# Reading a nanobody interface against an Escherichia coli DUF1436 protein

The target is a DUF1436 domain-containing protein from Escherichia coli, or possibly one domain of it.

Target sequence: MNSVKHFPVGCITEVYEYKDYFWVIEKSFQVWPDEGGPTERVALAGSLPVHCTSKDIGDVCLKALLNFNSQKPPYKPWELTELRKLFCSWVGVKNWNSFYKNARYVWVMGDNLGKVEIIPVDNCNLFPYETGINDSAIYVDNGFDSEGLGSGIFKAFKYATNHPDRKK

The binder is a nanobody of 120 residues, starting from: EVQLVESGGGLVQAGGSLRLSCAASGFTVSSNRMTWYRQAPGKEREWVAAISADGTTKYADSVKGRFTISRDNSKNTVYLQMNSLKPEDTAVYYCNVFRLGDNGFFRNYWGQGTQVTVSS

Backbone model:
Amino acid sequence: MNSVKHFPVGCITEVYEYKDYFWVIEKSFQVWPDEGGPTERVALAGSLPVHCTSKDIGDVCLKALLNFNSQKPPYKPWELTELRKLFCSWVGVKNWNSFYKNARYVWVMGDNLGKVEIIPVDNCNLFPYETGINDSAIYVDNGFDSEGLGSGIFKAFKYATNHPDRKK
Amino acid sequence: EVQLVESGGGLVQAGGSLRLSCAASGFTVSSNRMTWYRQAPGKEREWVAAISADGTTKYADSVKGRFTISRDNSKNTVYLQMNSLKPEDTAVYYCNVFRLGDNGFFRNYWGQGTQVTVSS
Repeated sequence: MNSVKHFPVGCITEVYEYKDYFWVIEKSFQVWPDEGGPTERVALAGSLPVHCTSKDIGDVCLKALLNFNSQKPPYKPWELTELRKLFCSWVGVKNWNSFYKNARYVWVMGDNLGKVEIIPVDNCNLFPYETGINDSAIYVDNGFDSEGLGSGIFKAFKYATNHPDRKK
Repeated sequence: EVQLVESGGGLVQAGGSLRLSCAASGFTVSSNRMTWYRQAPGKEREWVAAISADGTTKYADSVKGRFTISRDNSKNTVYLQMNSLKPEDTAVYYCNVFRLGDNGFFRNYWGQGTQVTVSS
């Protein structure tokens, strides 16, 4: 049996762009270590200047995808204040609203064949709040190729938006 | 296409009962883990109960003994029977399935939710 590289089931990471840096966030299922459902931010995988190479950001994102669901969420999902404080401590900011309202981000998801889907996010006030720009999704055939993964992330950021005043 | 439609919510007095329904289309409920979540105002979404493809049920500690998840495969519908309701159960209740999407990536699918309000 030849090994086929694959990602953990349902794996996702988030890549934020804020004040000239990328921030790569590791996630786990909220009901840990359950095999599905909504996810929670559990760690900072890394940060890089926005002028980093495709390989640099790809290496960090690949690590974050492979570490998916490796940590129990530190707080319950209704402990929003604590979750936001923790996130702010990773990024080094004092105020969640200032970070979130000024950030853009993408969702990065892996599958059982080693492929990656990258969905640019419209970070806005529309219910249910943030919305994937699915028509602009970027597909990477080999998510284990860090340069290819990073190139896909840069392409997705061309479409990600931050429009906090865009409404229903 | 996967769709989930919740119904059966409403206003009920503490100690009362409600039965929520989740009608599914685009997939077979008996072949998937189906999960109920709820979200109260100002709080994040909370896992409530699940029924696995093999029929095994699991419950959050806060609802164990009061809530029962079940399904009717002929109607492709999942139910949540909620007894001994408390004001703390007030929330929008969502049905969820985590399954492989048409493009080969796993996704969480959600219904629109149904409001449950428990008055003291």

The site on the target includes a loop running from Gln30 to Pro38, with aromatic Trp32 and acidic Asp34 and Glu35. It also takes in a strand surface around Met109, Glu117 and Tyr139, and residues around Trp78 and Tyr129.

Numbering is sequential along each chain and follows no antibody scheme. All structures and outcomes here are model predictions, and none comes from an experiment. Each trial is compared with the working design, the best one up to that point.

## Trial 1: p.Arg33Asn

Q: What happens when the binder's Arg33, in CDR1, becomes asparagine?

A: The swap is predicted to strengthen binding and enters the working design. Arginine forms salt bridges with target Asp34 and Glu35, whereas asparagine rests against target Trp32 and hydrogen-bonds to the backbone of Glu35 and Gly36. Among other shifts, binder Ala50 also reaches target Trp32. A close fit to this loop may matter more than pairing its charges.

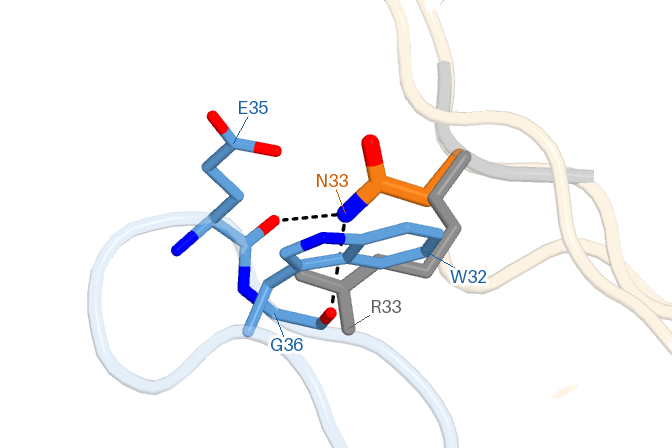
Swap p.Arg33Asn, with the old binder laid onto the new pose, shows the old side chain in gray, the new in orange, and target Trp32, Glu35 and Gly36 in blue. Only one of the repeated predictions is pictured each time, with dashes for its possible hydrogen bonds; only those that persist from model to model count as bonds in the text.

## Trial 2: p.Asn103Ser

Q: How does serine compare with Asn103 in CDR3?

A: The two are about level by the score, so Asn103 stays. Its hydrogen bonds to target Glu117 and Tyr139 give way to a faint touch on Glu117, which suggests that these bonds contribute little overall.

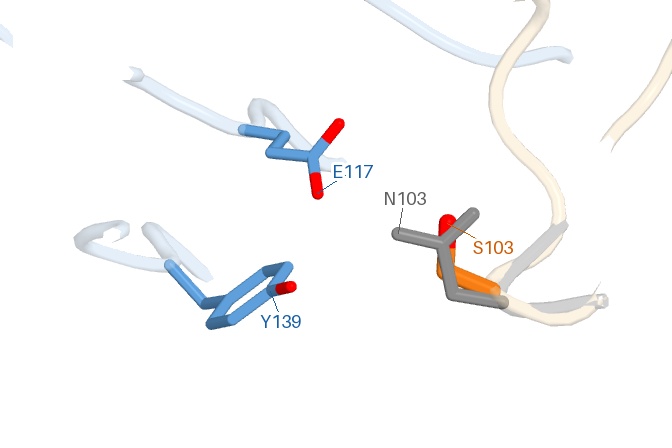
Swap p.Asn103Ser appears beside target Glu117 and Tyr139.

## Trial 3: p.Phe106Leu

Q: What if Phe106 in CDR3 becomes leucine?

A: The variant is inferior by the score and is dropped. Both side chains lie against target Val9 and Gly10, so the contacts do not explain the difference. Perhaps a flat ring covers this surface better than a branched chain.

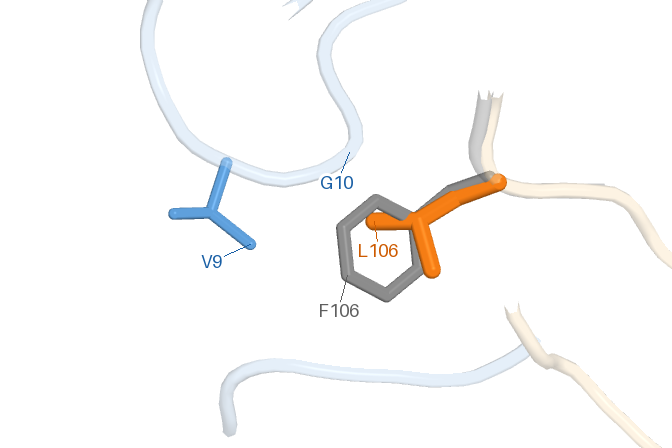
Swap p.Phe106Leu is drawn with target Val9 and Gly10.

## Trial 4: p.Val29Ile and p.Ala53Ser

Q: Suppose Val29 in CDR1 becomes isoleucine and Ala53 in CDR2 becomes serine?

A: Predicted binding strengthens, and both swaps carry forward. Binder position 29 has no consistent target contact before or after. Ser53 brings a hydroxyl and just reaches target Glu35, a plausible partner, but neither swap is tested alone, so neither earns the credit.

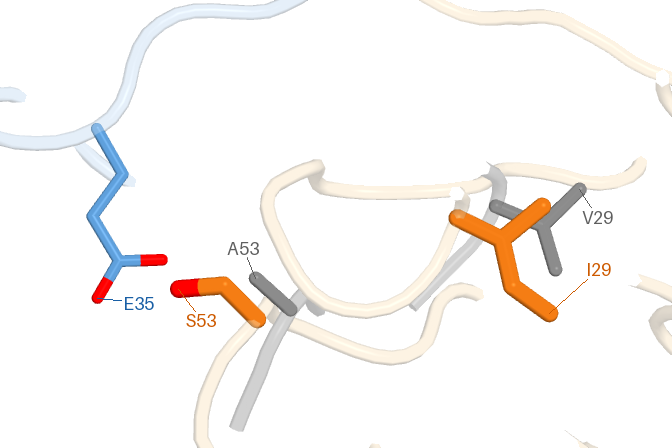
Swaps p.Ala53Ser and p.Val29Ile are shown with target Glu35.

## Trial 5: p.Asn33Arg and p.Asn103Asp

Q: What follows from returning arginine to CDR1 position 33 while putting aspartate at CDR3 position 103?

A: The pair is far inferior by the score and is discarded. In the working design, Asn33 meets target Trp32 and Gly36, and Asn103 hydrogen-bonds to target Glu117. The variant cannot be placed reliably, so its contacts are unknown. Arginine may crowd the loop, and aspartate may repel the glutamate.

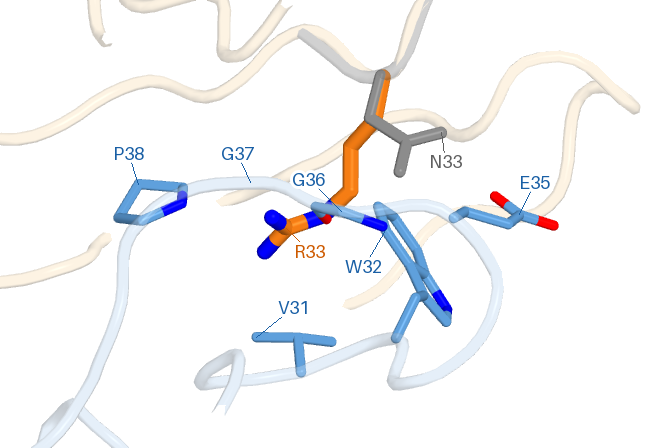
Swap p.Asn33Arg is laid onto the earlier design's pose, beside target Val31, Trp32 and Glu35 through Pro38.

## Trial 6: p.Tyr59Pro and p.Phe105Trp

Q: How does the binder fare with proline for Tyr59 in CDR2 and tryptophan for Phe105 in CDR3?

A: Binding is predicted to weaken greatly, and neither swap is kept. Position 59 still grazes target Trp78. Tryptophan meets the same target residues as phenylalanine: Met109, Gly110, Asp111, Lys115, Val116, Glu117 and Tyr139. Binder Asn103 loses its bond to target Glu117, but the contacts hardly explain so large a drop. Proline might strain the backbone, or the bigger ring might fit poorly.

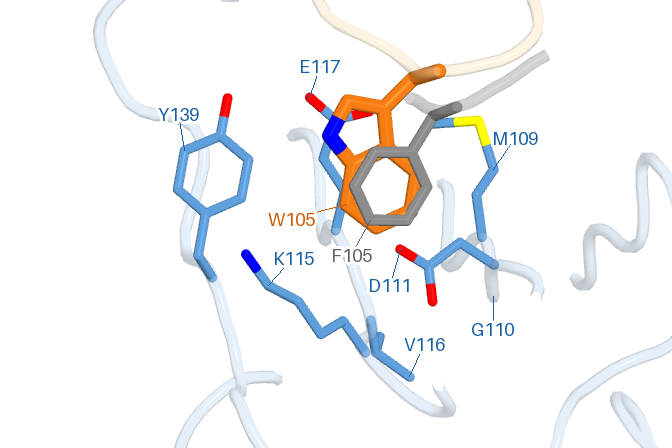
Swap p.Phe105Trp appears among target residues including Met109, Val116, Glu117 and Tyr139.

## Trial 7: p.Ser53Gly and p.Asn96Lys

Q: What about glycine for Ser53 in CDR2, together with lysine for Asn96 in CDR3?

A: By the score this is far inferior, so the working design stands. The old residues lightly touch target Glu35 and Pro38, respectively, and the variant has no trustworthy pose. A long, charged lysine could be hard to accommodate near Pro38, though the glycine may contribute too.

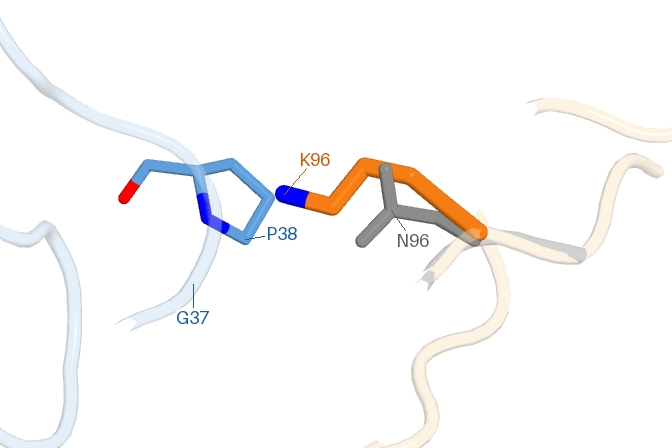
Swap p.Asn96Lys is overlaid on the earlier design's pose, near target Gly37 and Pro38.

## Trial 8: p.Asn33Pro

Q: What does proline do in place of Asn33 in CDR1?

A: It is superior by the score and joins the working design. The hydrogen bond to target Gly36 goes, but proline sits against both Trp32 and Glu35. Binder Ser53 also gains hydrogen bonds to target Glu35, including one through backbone. A compact residue here apparently lets CDR2 engage the loop.

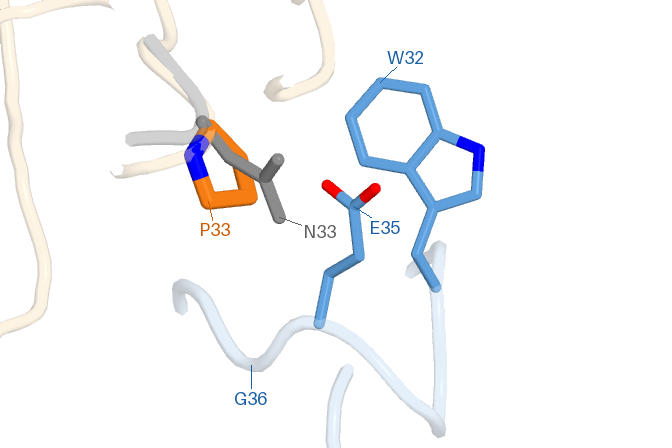
Swap p.Asn33Pro is shown with target Trp32, Glu35 and Gly36.

## Trial 9: p.Arg99Phe

Q: And if Arg99 in CDR3 becomes phenylalanine?

A: That is predicted to weaken binding, so arginine remains. Neither residue holds a steady contact with the target, leaving the result unexplained by contacts. An effect on the shape of CDR3 is one possibility.

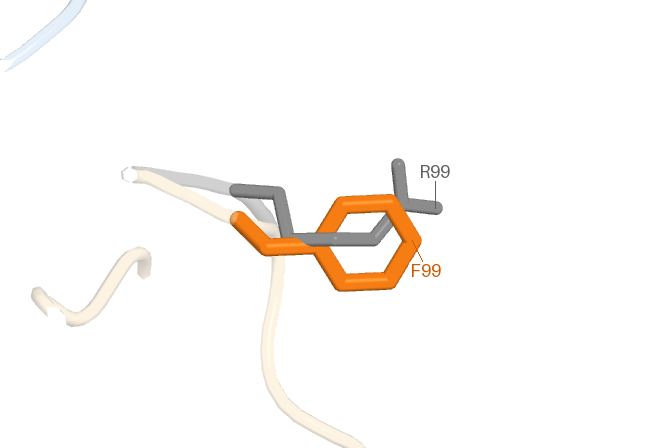
Swap p.Arg99Phe has no target residue close enough to draw.

## Trial 10: p.Tyr59Phe

Q: What comes of removing the hydroxyl from Tyr59 in CDR2, leaving phenylalanine?

A: Predicted binding is essentially unchanged, and tyrosine stays. Either ring only brushes target Trp78, so the hydroxyl appears dispensable.

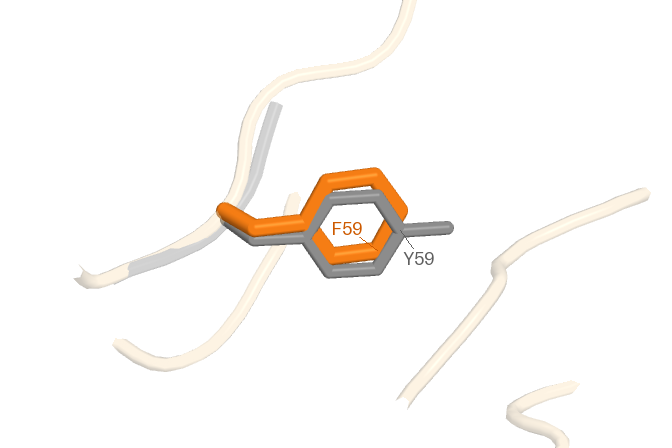
Swap p.Tyr59Phe appears without target residues, none being near enough to draw.

## Trial 11: p.Pro33Arg

Q: How does arginine fare as a lone swap for Pro33 in CDR1?

A: It is far inferior by the score, and proline is retained. Packing against target Trp32 and Glu35 gives way to glancing contact with Val31 and Asp34. Binder Ala50 and Ser52 lose target Trp32, and binder Ser53 loses its backbone bond to target Glu35, although binder Gln39 gains target Phe127. The long side chain seems to push CDR2 off the loop.

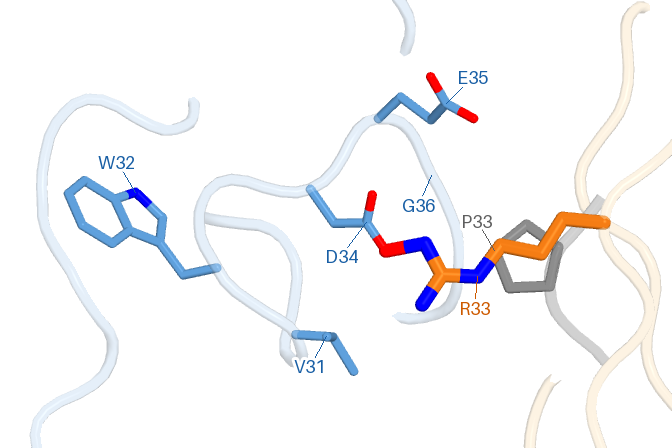
Swap p.Pro33Arg is drawn with target Val31, Trp32, Asp34, Glu35 and Gly36.

## Trial 12: p.Pro33Ser

Q: What if the same Pro33 becomes serine?

A: The score finds them about equal, so proline stays. Serine keeps the packing against target Trp32 and Glu35, and binder Asp54 no longer sits close to that glutamate. Small size, more than proline's ring, is probably what suits this position.

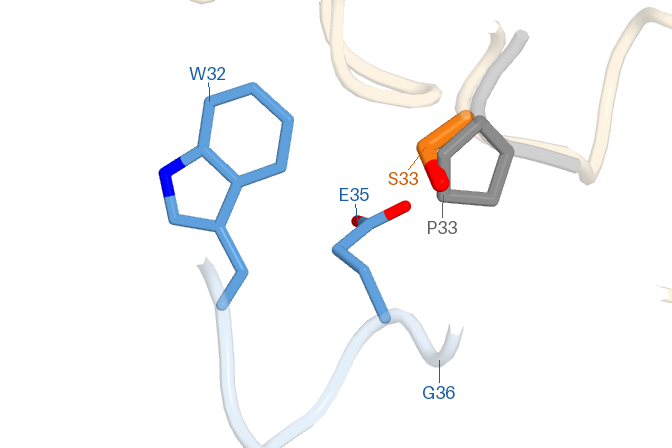
Swap p.Pro33Ser appears beside target Trp32, Glu35 and Gly36.

## Trial 13: p.Tyr59Leu and p.Phe105Lys

Q: Where do leucine for Tyr59 in CDR2 and lysine for Phe105 in CDR3 leave the design?

A: Predicted binding is much weaker, and both are dropped. Leucine grazes target Trp78, as tyrosine does. Lysine makes a salt bridge with target Asp111 but keeps only Glu117 from phenylalanine's broad packing, and binder Asn103 loses its bond to that glutamate. The lost packing is a likely cause, although the pair does not isolate it.

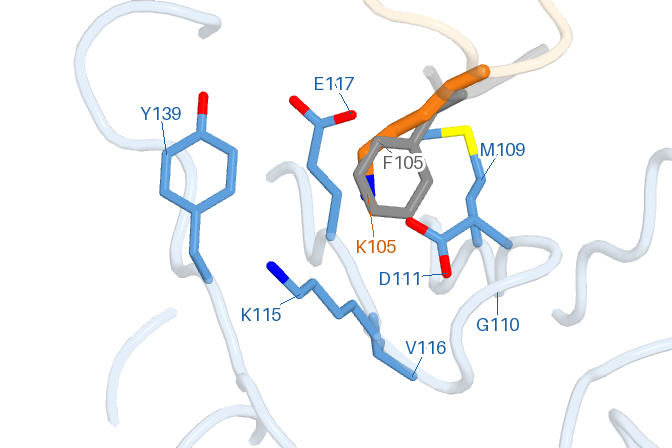
Swap p.Phe105Lys is shown among target residues including Met109, Asp111, Glu117 and Tyr139.

## Trial 14: p.Pro33Lys

Q: How does lysine compare with Pro33 in CDR1?

A: It is predicted to weaken binding sharply and is set aside. Lysine forms a salt bridge with target Asp34 and a hydrogen bond to the Gly36 backbone. Yet proline's packing disappears, along with the same CDR2 contacts that arginine costs in trial 11. The new polar bonds apparently cannot repay that loss.

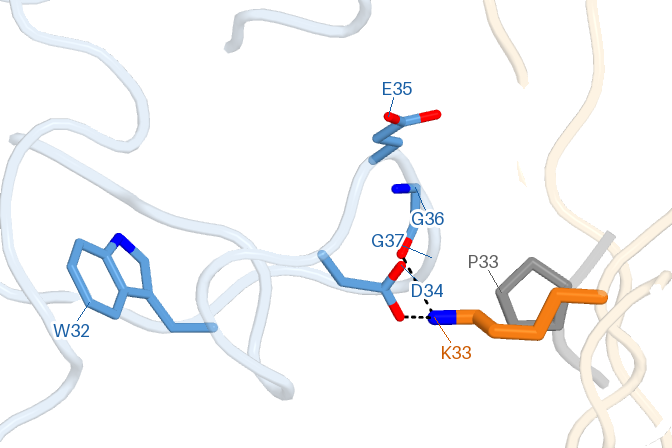
Swap p.Pro33Lys is drawn with target Trp32 and Asp34 through Gly37.

## Trial 15: p.Ala50Val and p.Ser53Leu

Q: Within CDR2, what happens when Ala50 becomes valine and Ser53 becomes leucine?

A: The result is far inferior by the score and is not kept. Alanine lies against target Trp32 and serine hydrogen-bonds to target Glu35, but no dependable pose emerges for their replacements. Both add bulk and leucine lacks a hydroxyl, so either could spoil the fit.

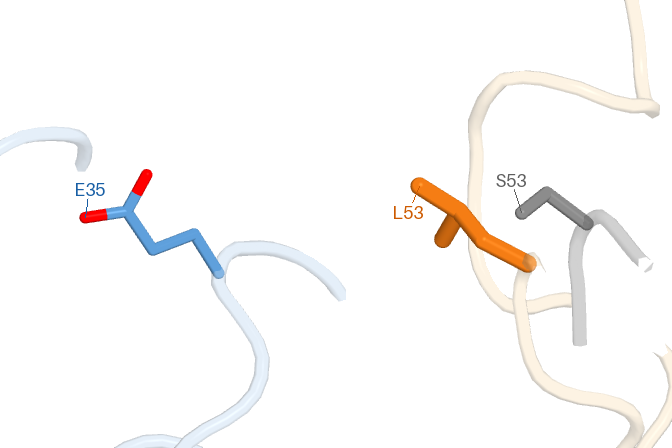
Swap p.Ser53Leu appears with target Glu35.

## Trial 16: p.Asp54Ser and p.Thr56Ser

Q: What if both Asp54 and Thr56 in CDR2 become serine?

A: Together they are predicted to strengthen binding, and the working design takes both. Aspartate holds a negative charge near target Glu35, whereas Ser54 hydrogen-bonds to it. At position 56, a light touch on target Trp32 becomes packing. Binder Pro33 also gains target Gly36 and Gly37, while some framework contacts shift. Relief of repulsion is a reasonable explanation, but the two contributions cannot be separated.

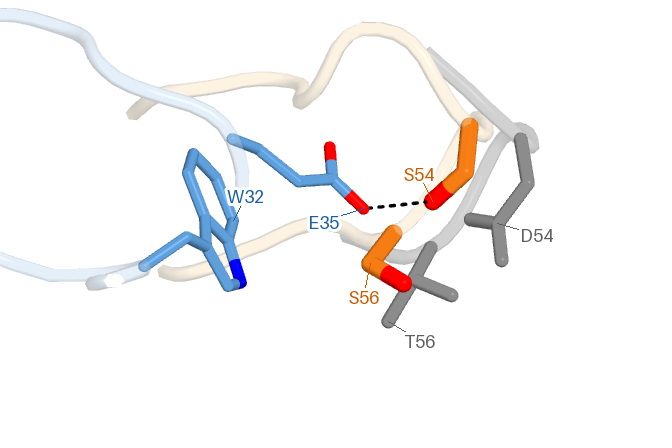
Swaps p.Asp54Ser and p.Thr56Ser are shown with target Trp32 and Glu35.

## Trial 17: p.Phe105Met

Q: How does methionine do in place of Phe105 in CDR3?

A: It proves far inferior by the score, so phenylalanine stays. Methionine retains target Met109, Asp111, Val116 and Glu117 but loses Gly110, Lys115 and Tyr139. Binder Pro33 also loses target Gly36 and Gly37. This lone swap suggests that a flexible hydrophobic chain cannot replace the broad ring.

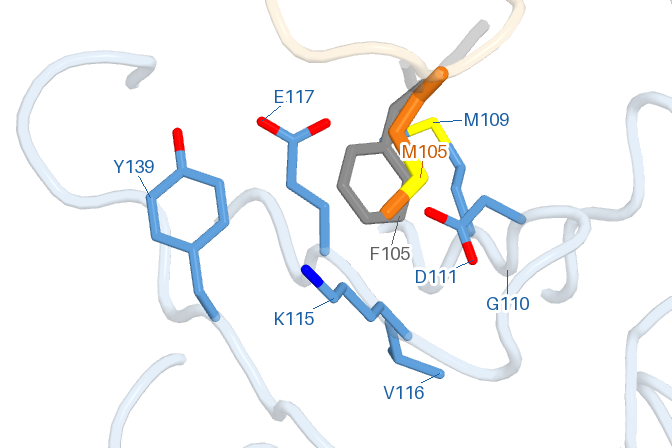
Swap p.Phe105Met is drawn among target residues including Met109, Gly110, Lys115 and Tyr139.

## Trial 18: p.Ala50Tyr and p.Arg107Lys

Q: What is the effect of tyrosine for Ala50 in CDR2 with lysine for Arg107 in CDR3?

A: A large weakening of binding is predicted, and neither is adopted. Lysine preserves the salt bridge with target Glu117. Tyrosine meets target Val31 and Pro38 instead of Trp32, while binder Pro33 loses target Trp32 and Glu35, and binder Trp47 loses target Val31. This hints at crowding by tyrosine, without clearing lysine.

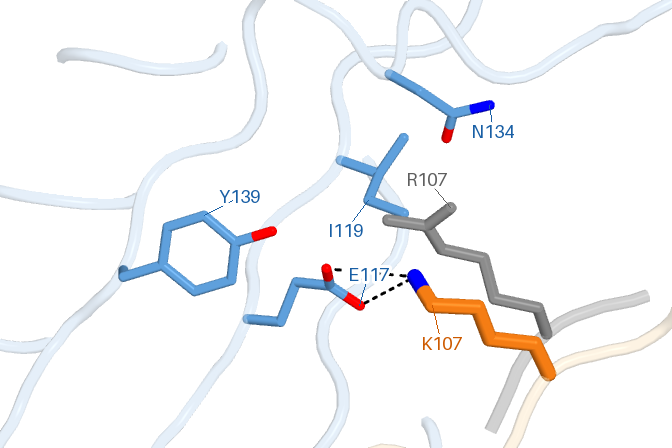
Swap p.Arg107Lys appears beside target Glu117, Ile119, Asn134 and Tyr139.

## The resulting design

The best design is that of trial 16, far superior to the start by the score and with a confidently predicted interface. It carries p.Val29Ile, p.Arg33Pro, p.Ala53Ser, p.Asp54Ser and p.Thr56Ser.

Final sequence: EVQLVESGGGLVQAGGSLRLSCAASGFTISSNPMTWYRQAPGKEREWVAAISSSGSTKYADSVKGRFTISRDNSKNTVYLQMNSLKPEDTAVYYCNVFRLGDNGFFRNYWGQGTQVTVSS

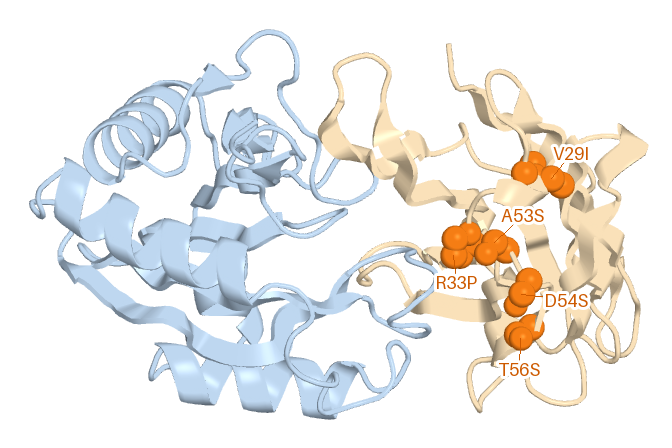
The whole complex shows the target in pale blue, the binder in pale orange, and side chains changed from the start as orange spheres.

## What this target wants from a binder

At the target's Trp32 and Glu35 loop, the predictions favor compact binder residues: proline or serine at 33, alanine at 50, and serines at 52, 53, 54 and 56. Between them, these pack against the tryptophan and hydrogen-bond to the glutamate, though the CDR2 evidence rests on modelled contacts and paired swaps.

In CDR3, they favor Phe105 across the target's strands, Phe106 against target Val9 and Gly10, and arginine over phenylalanine at 99. Binder Arg107 pairs with target Glu117, and framework Glu44 and Trp47 meet target Arg84 and Trp78, respectively, but no trial isolates their value.

The predictions argue against long, positive side chains at binder position 33, even when they form salt bridges, and against giving up either phenylalanine ring. More tentatively, they discourage bulk at 50 or 53, lysine at 96, and acidic residues facing target Glu35 or Glu117.